Mutating a minibinder against the DNA/RNA-binding protein Alba

The starting design was a 63-residue minibinder that laid its second and third helices against Alba, a DNA/RNA-binding protein from Methanococcaceae. All structures and mutational effects described here were computed, and none was measured experimentally.

Target sequence: MGANMTNSIYIGSKGTMNYVNAVMTLFNDPSVKEVILKARGKAIIKAIDVEEVLKNRVLTSVKVQNITLGTEILKNNTGKEINVSTIEIILINEETE

Starting design: MTPQEYLDELAKLAKKPASPKEFLKFLKAFFKAVFDSGGNPNPGVSELNRIWKEYVEAAKKKQ

Predicted starting complex, target first:
Amino acid sequence: MGANMTNSIYIGSKGTMNYVNAVMTLFNDPSVKEVILKARGKAIIKAIDVEEVLKNRVLTSVKVQNITLGTEILKNNTGKEINVSTIEIILINEETE
Amino acid sequence: MTPQEYLDELAKLAKKPASPKEFLKFLKAFFKAVFDSGGNPNPGVSELNRIWKEYVEAAKKKQ
């Protein structure tokens, strides 16, 4: 357990509100200062949707600290390497500092 | 709007301090336009990172 992966949420096939709820649960703990949304490929759109719901409707104190875009090499089910886009959206909750 | 047009708009935003919310709005539109066309967003990723860094730097200079 080198990295603190408990503050990261990987955006997958679940609905946007599942990830919104997960972020809210993490920020209920006052020791949690930072939550990172991580997504690949088309899930990048859902990750941004999660941030929009959080900011606009649920935790208006949440602020985007940083955004990191990248690429990652994955293998498809035929073994062919594909290069997919990635995003990390770093969220902070300013009211809890 | 084409993917390049979204990148051009993001570059304009980096010269004027604005919220990360507006940057993410245009970023979402960029990815959606690329995916809807069946394209690959990877060629634009390094440019988007540069635009984001300029955006953050510009915002800090307005502090």

Binder helix 2 lay along a target helix, where its hydrophobic side chains covered Alba's Ile44, Ile45 and Ile48 and its Lys28 paired with Alba's Asp49 and Glu52. Binder helix 3 followed the neighboring strands, surrounding target Leu69 and hydrogen bonding to the strand backbones.

1. The first step combined K12R, L24M and A59V. Binder Leu24 had rested against target Ile48, Glu51 and Ile67, while the other two positions had no lasting contact. The variant ranked better and became the running best. Met24 kept target Ile48 and Glu51, and farther away binder Asn40, Pro41 and Asn42 gained contacts with target Asn83 or Ser85. Flexible methionine may have let the binder settle differently, but no single mutation could be credited.

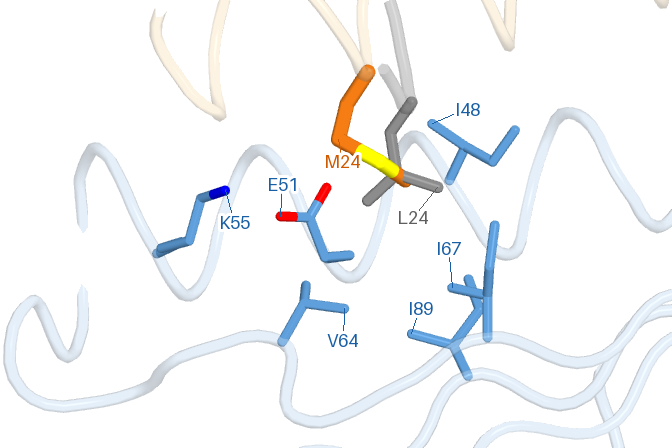
L24M, with the old side chain in gray, the new one in orange, and target residues including Ile48, Glu51 and Ile67 in blue. Throughout, dashed lines are the polar contacts of just the one model drawn; the discussion ignores those that don't recur across predictions.

2. Next came P20W, L27I and K28M. Binder Pro20 had grazed target Lys55, Leu27 had touched target Ile48, and Lys28 had crossed target Ile45 and Ile48 while forming its salt bridges. The set was predicted to weaken binding and was dropped. Trp20 hydrogen bonded to target Glu52 and reached Lys55 and Val64, but Ile27 made only faint contact and Met28 could form no salt bridge. Those losses may have outweighed the tryptophan's gains.

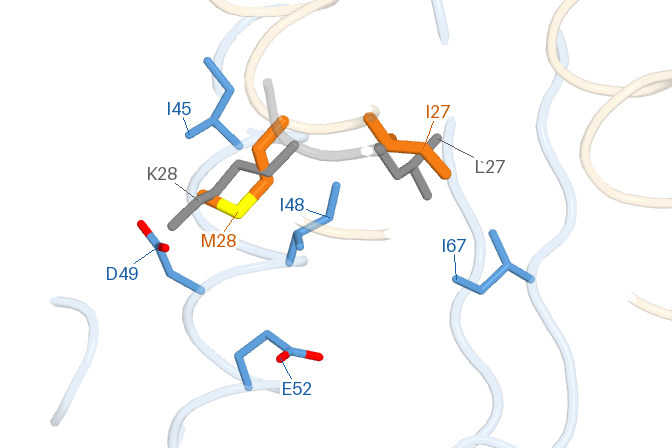
K28M and L27I beside target Ile45, Ile48, Asp49 and Glu52.

3. N49I replaced a binder asparagine that lay against target Leu69 and hydrogen bonded to its backbone. This mutation was expected to reduce affinity sharply, so Asn49 stayed. Isoleucine still touched target Leu69, but the hydrogen bond vanished and contacts shifted elsewhere. A strand edge exposes polar backbone groups, and covering one without supplying a partner was the likely cost.

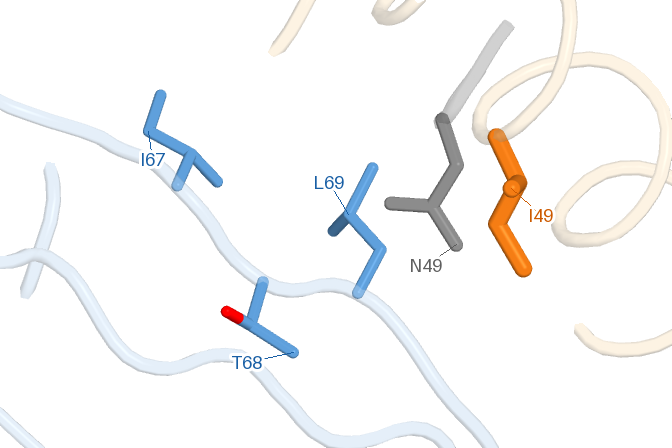
N49I next to target Ile67, Thr68 and Leu69.

4. L48M altered another binder residue in contact with target Leu69. It ranked worse and was not kept. Methionine reached the same residue, but binder Met24, Asn40 and Pro41 lost contacts with target Glu51, Asn83 and Ser85, respectively. Branched leucine may have held the helices in place more firmly.

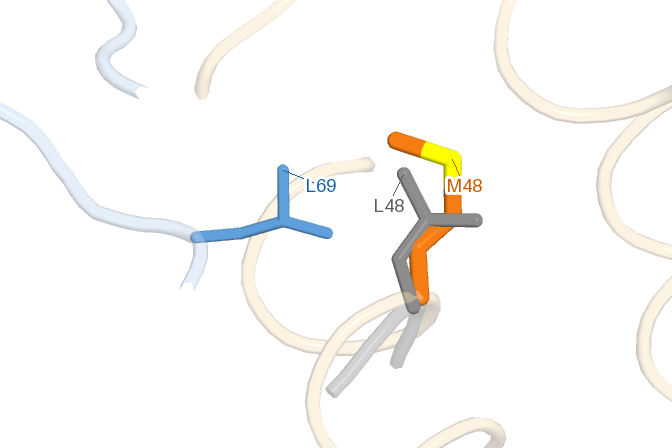
L48M facing target Leu69.

5. F35Y, P41S and W52S were made together. Binder Phe35 had covered target Gly41, Lys42 and Ile45, Pro41 had touched target Ser85, and Trp52 had spanned target Val64, Asn66 and Ile67, hydrogen bonding to Asn66. Predicted binding was much weaker, and the running best stood. Tyr35 bonded to the backbone of target Gly41, Ser41 met target Asn83, and Ser52 retained only target Ile67. Removing the broad indole ring plausibly contributed, although it was not tested alone.

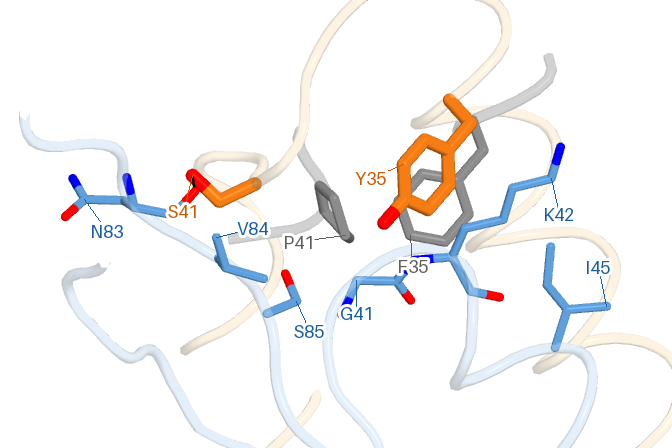
F35Y and P41S with target Gly41, Lys42, Asn83 and Ser85.

6. This step introduced K28L, N40T and N49H. The original binder residues had supplied the salt bridges to target Asp49 and Glu52 and hydrogen bonds to the backbone of target Asn83 and Leu69. The variant ranked far worse and was discarded. It could not be placed reliably on Alba, so its contacts were unknown. Disturbing polar anchors across the interface may have left too little to orient it.

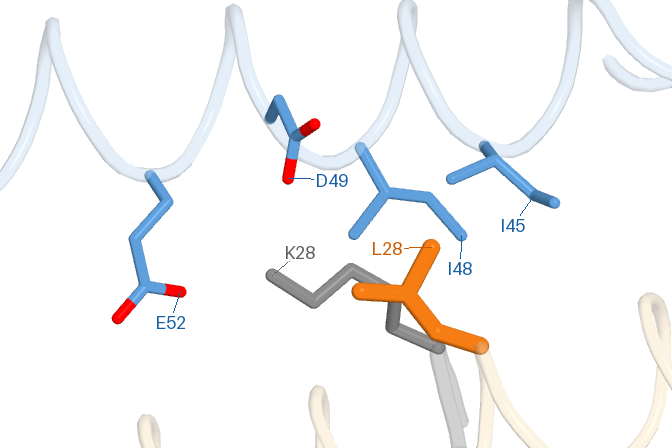
K28L with target Ile45, Ile48, Asp49 and Glu52.

7. F35Y was then tried alone, adding a hydroxyl to the binder ring over target Gly41, Lys42 and Ile45. It was predicted to be harmless but no improvement, and Phe35 remained. Tyrosine gained a hydrogen bond to the backbone of target Gly41 and lost contact with Ile45, perhaps an even trade. This suggested that the loss in step 5 involved P41S, W52S or both.

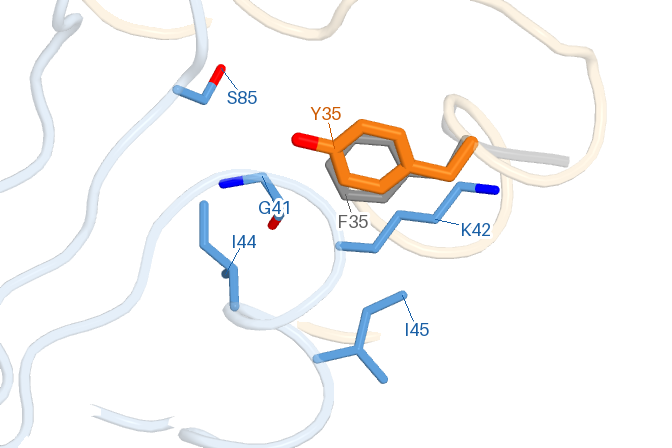
F35Y near target Gly41, Lys42 and Ile45.

8. F35D, N42E and N49H followed. Binder Phe35 had covered the start of the target helix, Asn42 had touched target Thr71 and hydrogen bonded to Ser85, and Asn49 had held target Leu69. Expected affinity fell steeply, and none was retained. Asp35 only brushed target Lys42, Glu42 bonded to target Thr71 instead of Ser85, and His49 kept the backbone bond without the close packing. Lost nonpolar coverage and lost bonds to target Ser85 were both plausible causes.

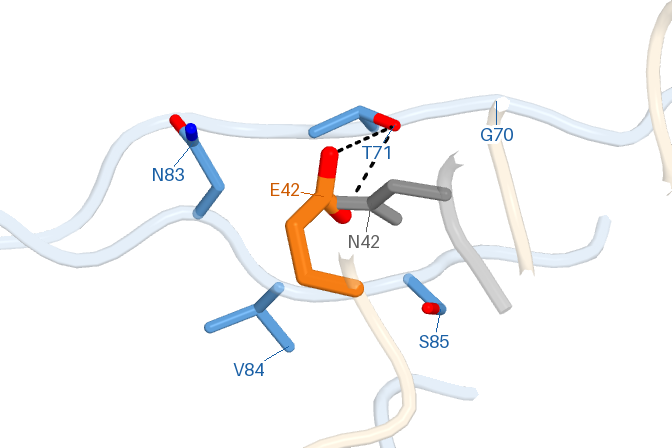
N42E among target Thr71, Asn83 and Ser85.

9. F31H changed the binder ring that bridged target Ile44 and Leu69. The mutation was predicted to be very harmful and was set aside. Histidine reached only target Ile44, and binder Phe35 slipped off target Ile45. A smaller, more polar ring probably suited this hydrophobic junction of helix and strand poorly.

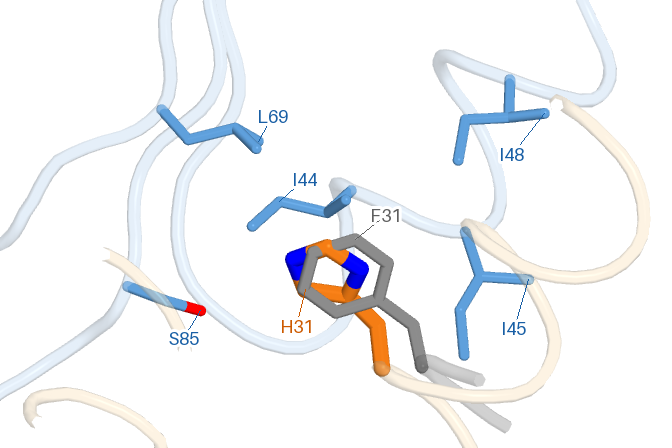
F31H amid target Ile44, Ile45, Ile48 and Leu69.

10. K28H, K32F and W52F replaced the binder's salt-bridging lysine, a lysine resting on target Ile45, and the tryptophan bonded to target Asn66. The combination ranked far worse, leaving the running best unchanged. His28 offered a hydrogen bond to target Asp49 in place of the salt bridges, and Phe32 stayed on target Ile45. Phe52 touched target Ile67 and Leu69 but left Val64 and Asn66. Poorer polar pairing on both helices may have been responsible.

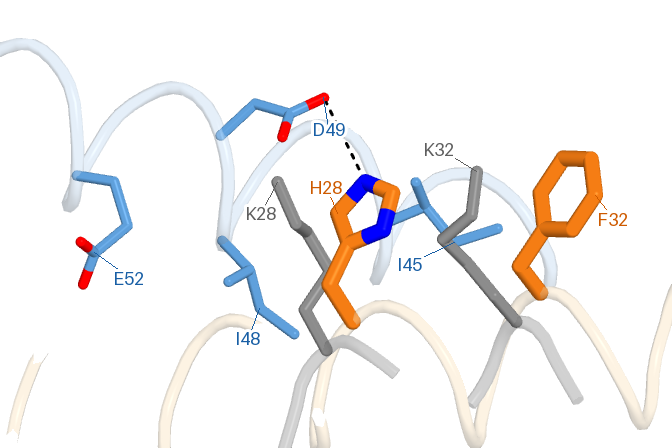
K28H and K32F opposite target Ile45, Ile48, Asp49 and Glu52.

11. N40T changed the binder loop residue that hydrogen bonded to the backbone of target Asn83. It was predicted to weaken binding, so asparagine was kept. Threonine made no persistent contact, and the binder also lost packing against target Thr71 and Val64. The shorter, branched side chain probably could not reach the strand.

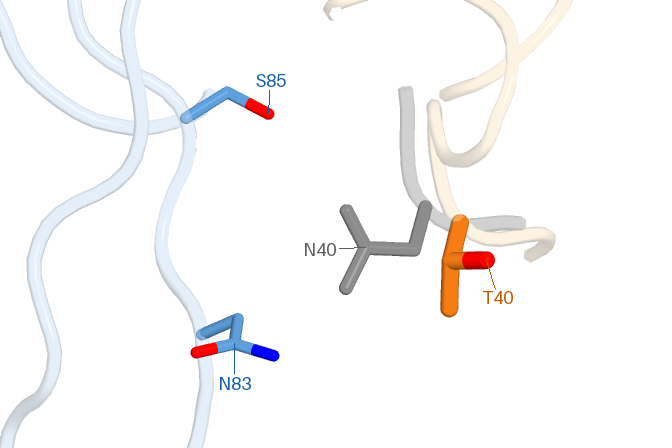
N40T near target Asn83 and Ser85.

12. The next mutations were F35Q, V45N and W52Y. Binder Val45 had sat on target Leu69 and Gly70, with Phe35 on the target helix and Trp52 on the strand around target Asn66. A large reduction in affinity was expected, and the set was dropped. Asn45 bonded to the backbone of target Gly70, but Gln35 kept only target Lys42 and Tyr52 only target Ile67. The new bond apparently could not make up for the surface left uncovered.

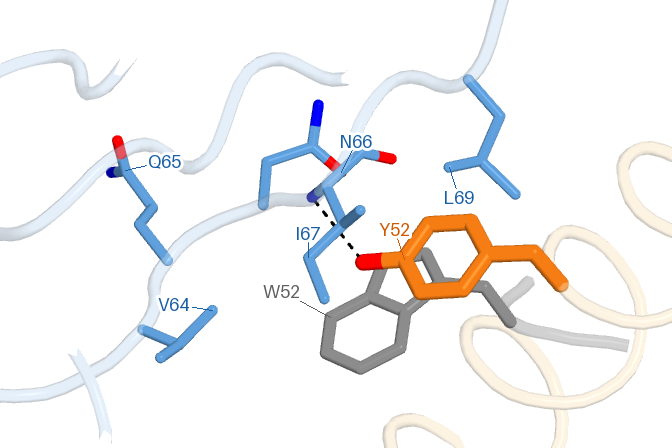
W52Y alongside target Val64, Asn66 and Ile67.

13. L27V, F31I and N49H altered binder residues that had contacted target Ile48, bridged target Ile44 and Leu69, and bonded to the target's Leu69 backbone, respectively. This variant ranked far worse and was not carried forward. No dependable bound arrangement emerged. Shrinking the central hydrophobic residues may have loosened the fit, though N49H, also present in steps 6 and 8, was never isolated.

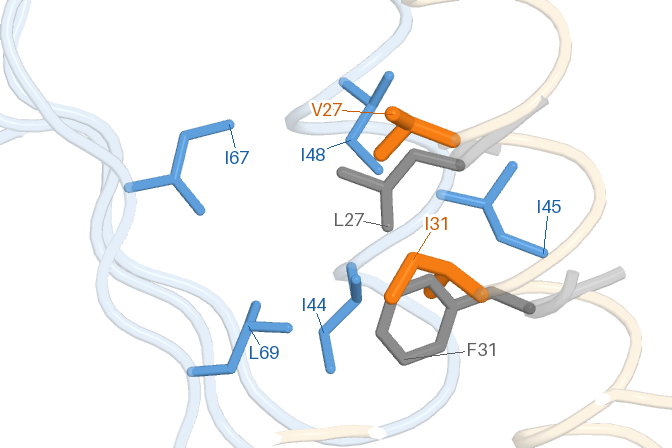
F31I and L27V with target Ile44, Ile48 and Leu69.

14. P20H replaced the proline near the start of binder helix 2, which had only skimmed target Lys55. It was expected to enhance affinity and joined the running best. Histidine hydrogen bonded to target Glu51 and Glu52 and lay against Lys55 and Val64, while binder Lys28 gave up its salt bridge to target Glu52. A ring able to donate hydrogen bonds seemed well matched to this acidic patch, to which proline had offered little.

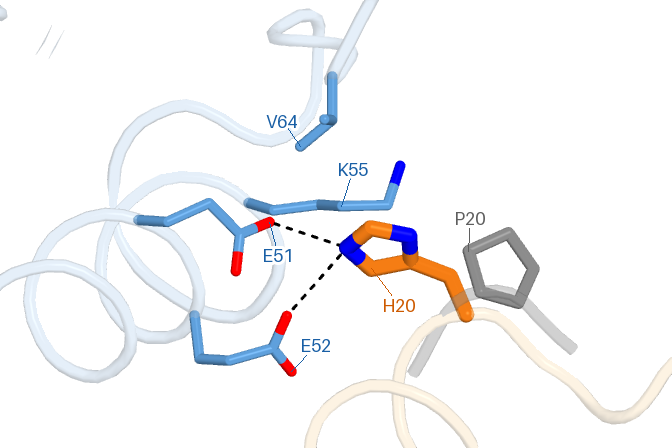
P20H beside target Glu51, Glu52, Lys55 and Val64.

15. P17G changed a binder loop proline that had no regular contact with Alba. Predicted binding was essentially unchanged, and Pro17 stayed. Glycine did not engage the target either, suggesting that stiffness at this point in the loop mattered little to the interface.

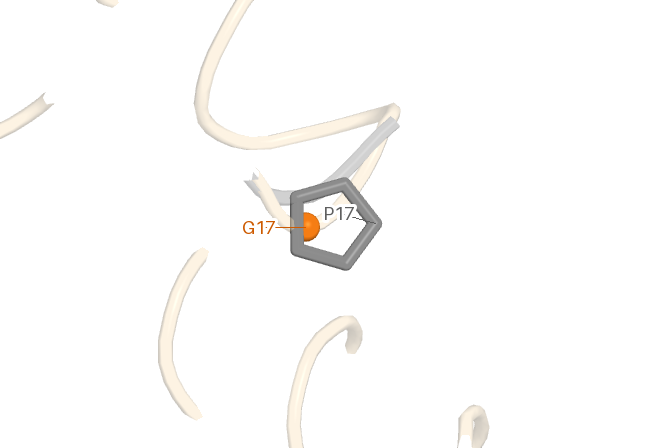
P17G, with no target residue close enough to be drawn.

16. L13N, H20L and F35Y came together. Binder Leu13 had not engaged Alba, His20 had bonded to target Glu51 and Glu52, and Phe35 had covered target Gly41, Lys42 and Ile45. The set was predicted to be strongly harmful and was discarded. Leu20 kept only target Val64, Tyr35 left target Ile45, and Asn13 remained out of contact. Since F35Y alone had been neutral, the likelier causes were the lost histidine bonds or a disturbance of the binder's fold by Asn13.

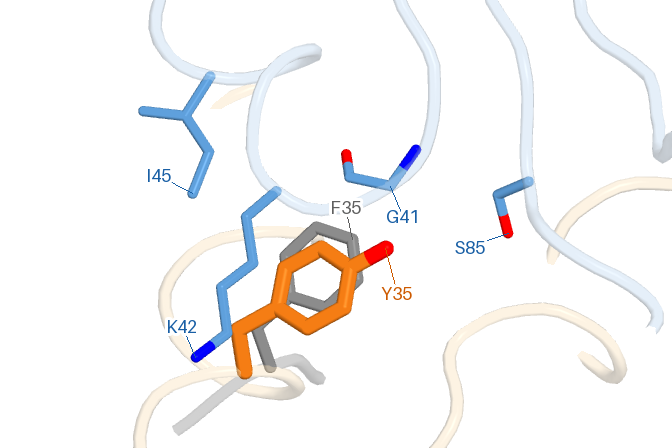
F35Y with target Gly41, Lys42, Ile45 and Ser85.

17. N42Y put an aromatic ring where the binder's asparagine had touched target Thr71 and hydrogen bonded to Ser85. The design ranked worse, so Asn42 remained. Tyrosine made only glancing contact with target Ser85 and kept none of those bonds. It was probably too bulky for such a close approach to the strand.

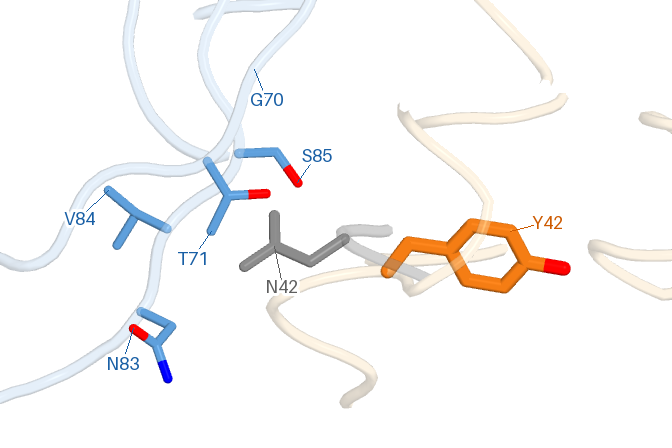
N42Y next to target Thr71, Asn83 and Ser85.

18. This step combined F26A, P43G and V45L. Binder Val45 had lain on target Leu69, Gly70 and Thr71, whereas the other two residues had no sustained target contact. The mutations were predicted to strengthen binding and entered the running best. Leu45 covered target Leu69, Gly70 and Ser85, and binder Phe31 gained target Ile48, although binder Asn40 lost its hydrogen bond and Asn42 lost some of its bonding to target Ser85. The longer leucine may have filled the space better, but the other mutations could also have resettled the helices.

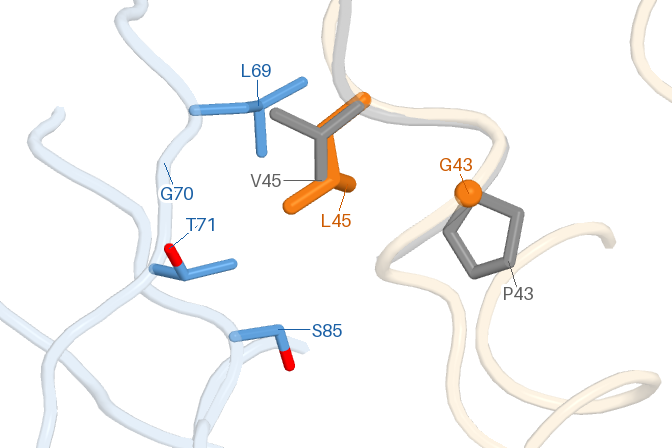
V45L and P43G with target Leu69, Gly70, Thr71 and Ser85.

The best design overall came from step 18 and carried K12R, P20H, L24M, F26A, P43G, V45L and A59V. It ranked far better than the start, and its interface was predicted with confidence.

Final design: MTPQEYLDELARLAKKPASHKEFMKALKAFFKAVFDSGGNPNGGLSELNRIWKEYVEAVKKKQ

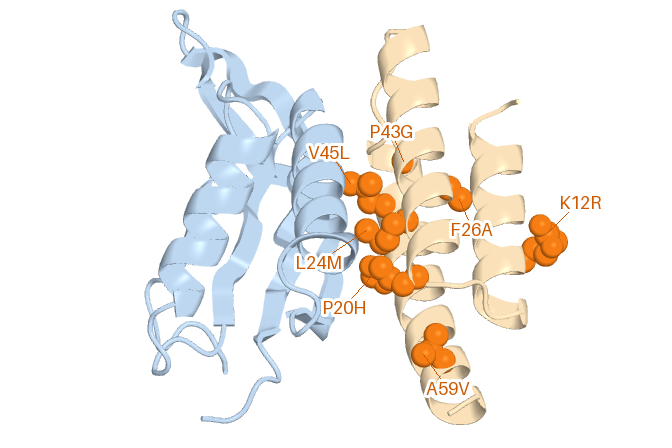
The final complex, with the target in pale blue, the binder in pale orange and the side chains that differ from the start as orange spheres.

The predictions favored a binder that covered Alba's hydrophobic patch of Ile44, Ile45, Ile48, Ile67 and Leu69 with substantial nonpolar side chains. On the binder, single mutations supported phenylalanine over histidine at position 31 and leucine over methionine at 48, while position 35 accepted phenylalanine or tyrosine. Binder Met24, Leu27, Leu45 and Trp52 completed this surface, though they were varied only in combinations.

Around that patch, the predictions favored polar groups of suitable reach: binder His20 at target Glu51 and Glu52, binder Asn49 at the backbone of target Leu69, and a compact binder Asn42 beside target Ser85. Binder Lys28, paired with target Asp49, was supported only by combined mutations, and binder Asn40 was preferred to threonine although its bond was absent from the final model. The changes to avoid, by these predictions, were removing a hydrogen-bond partner from the strand edge, crowding position 42, and making the interface's aromatic residues smaller and more polar, even in exchange for a new hydrogen bond.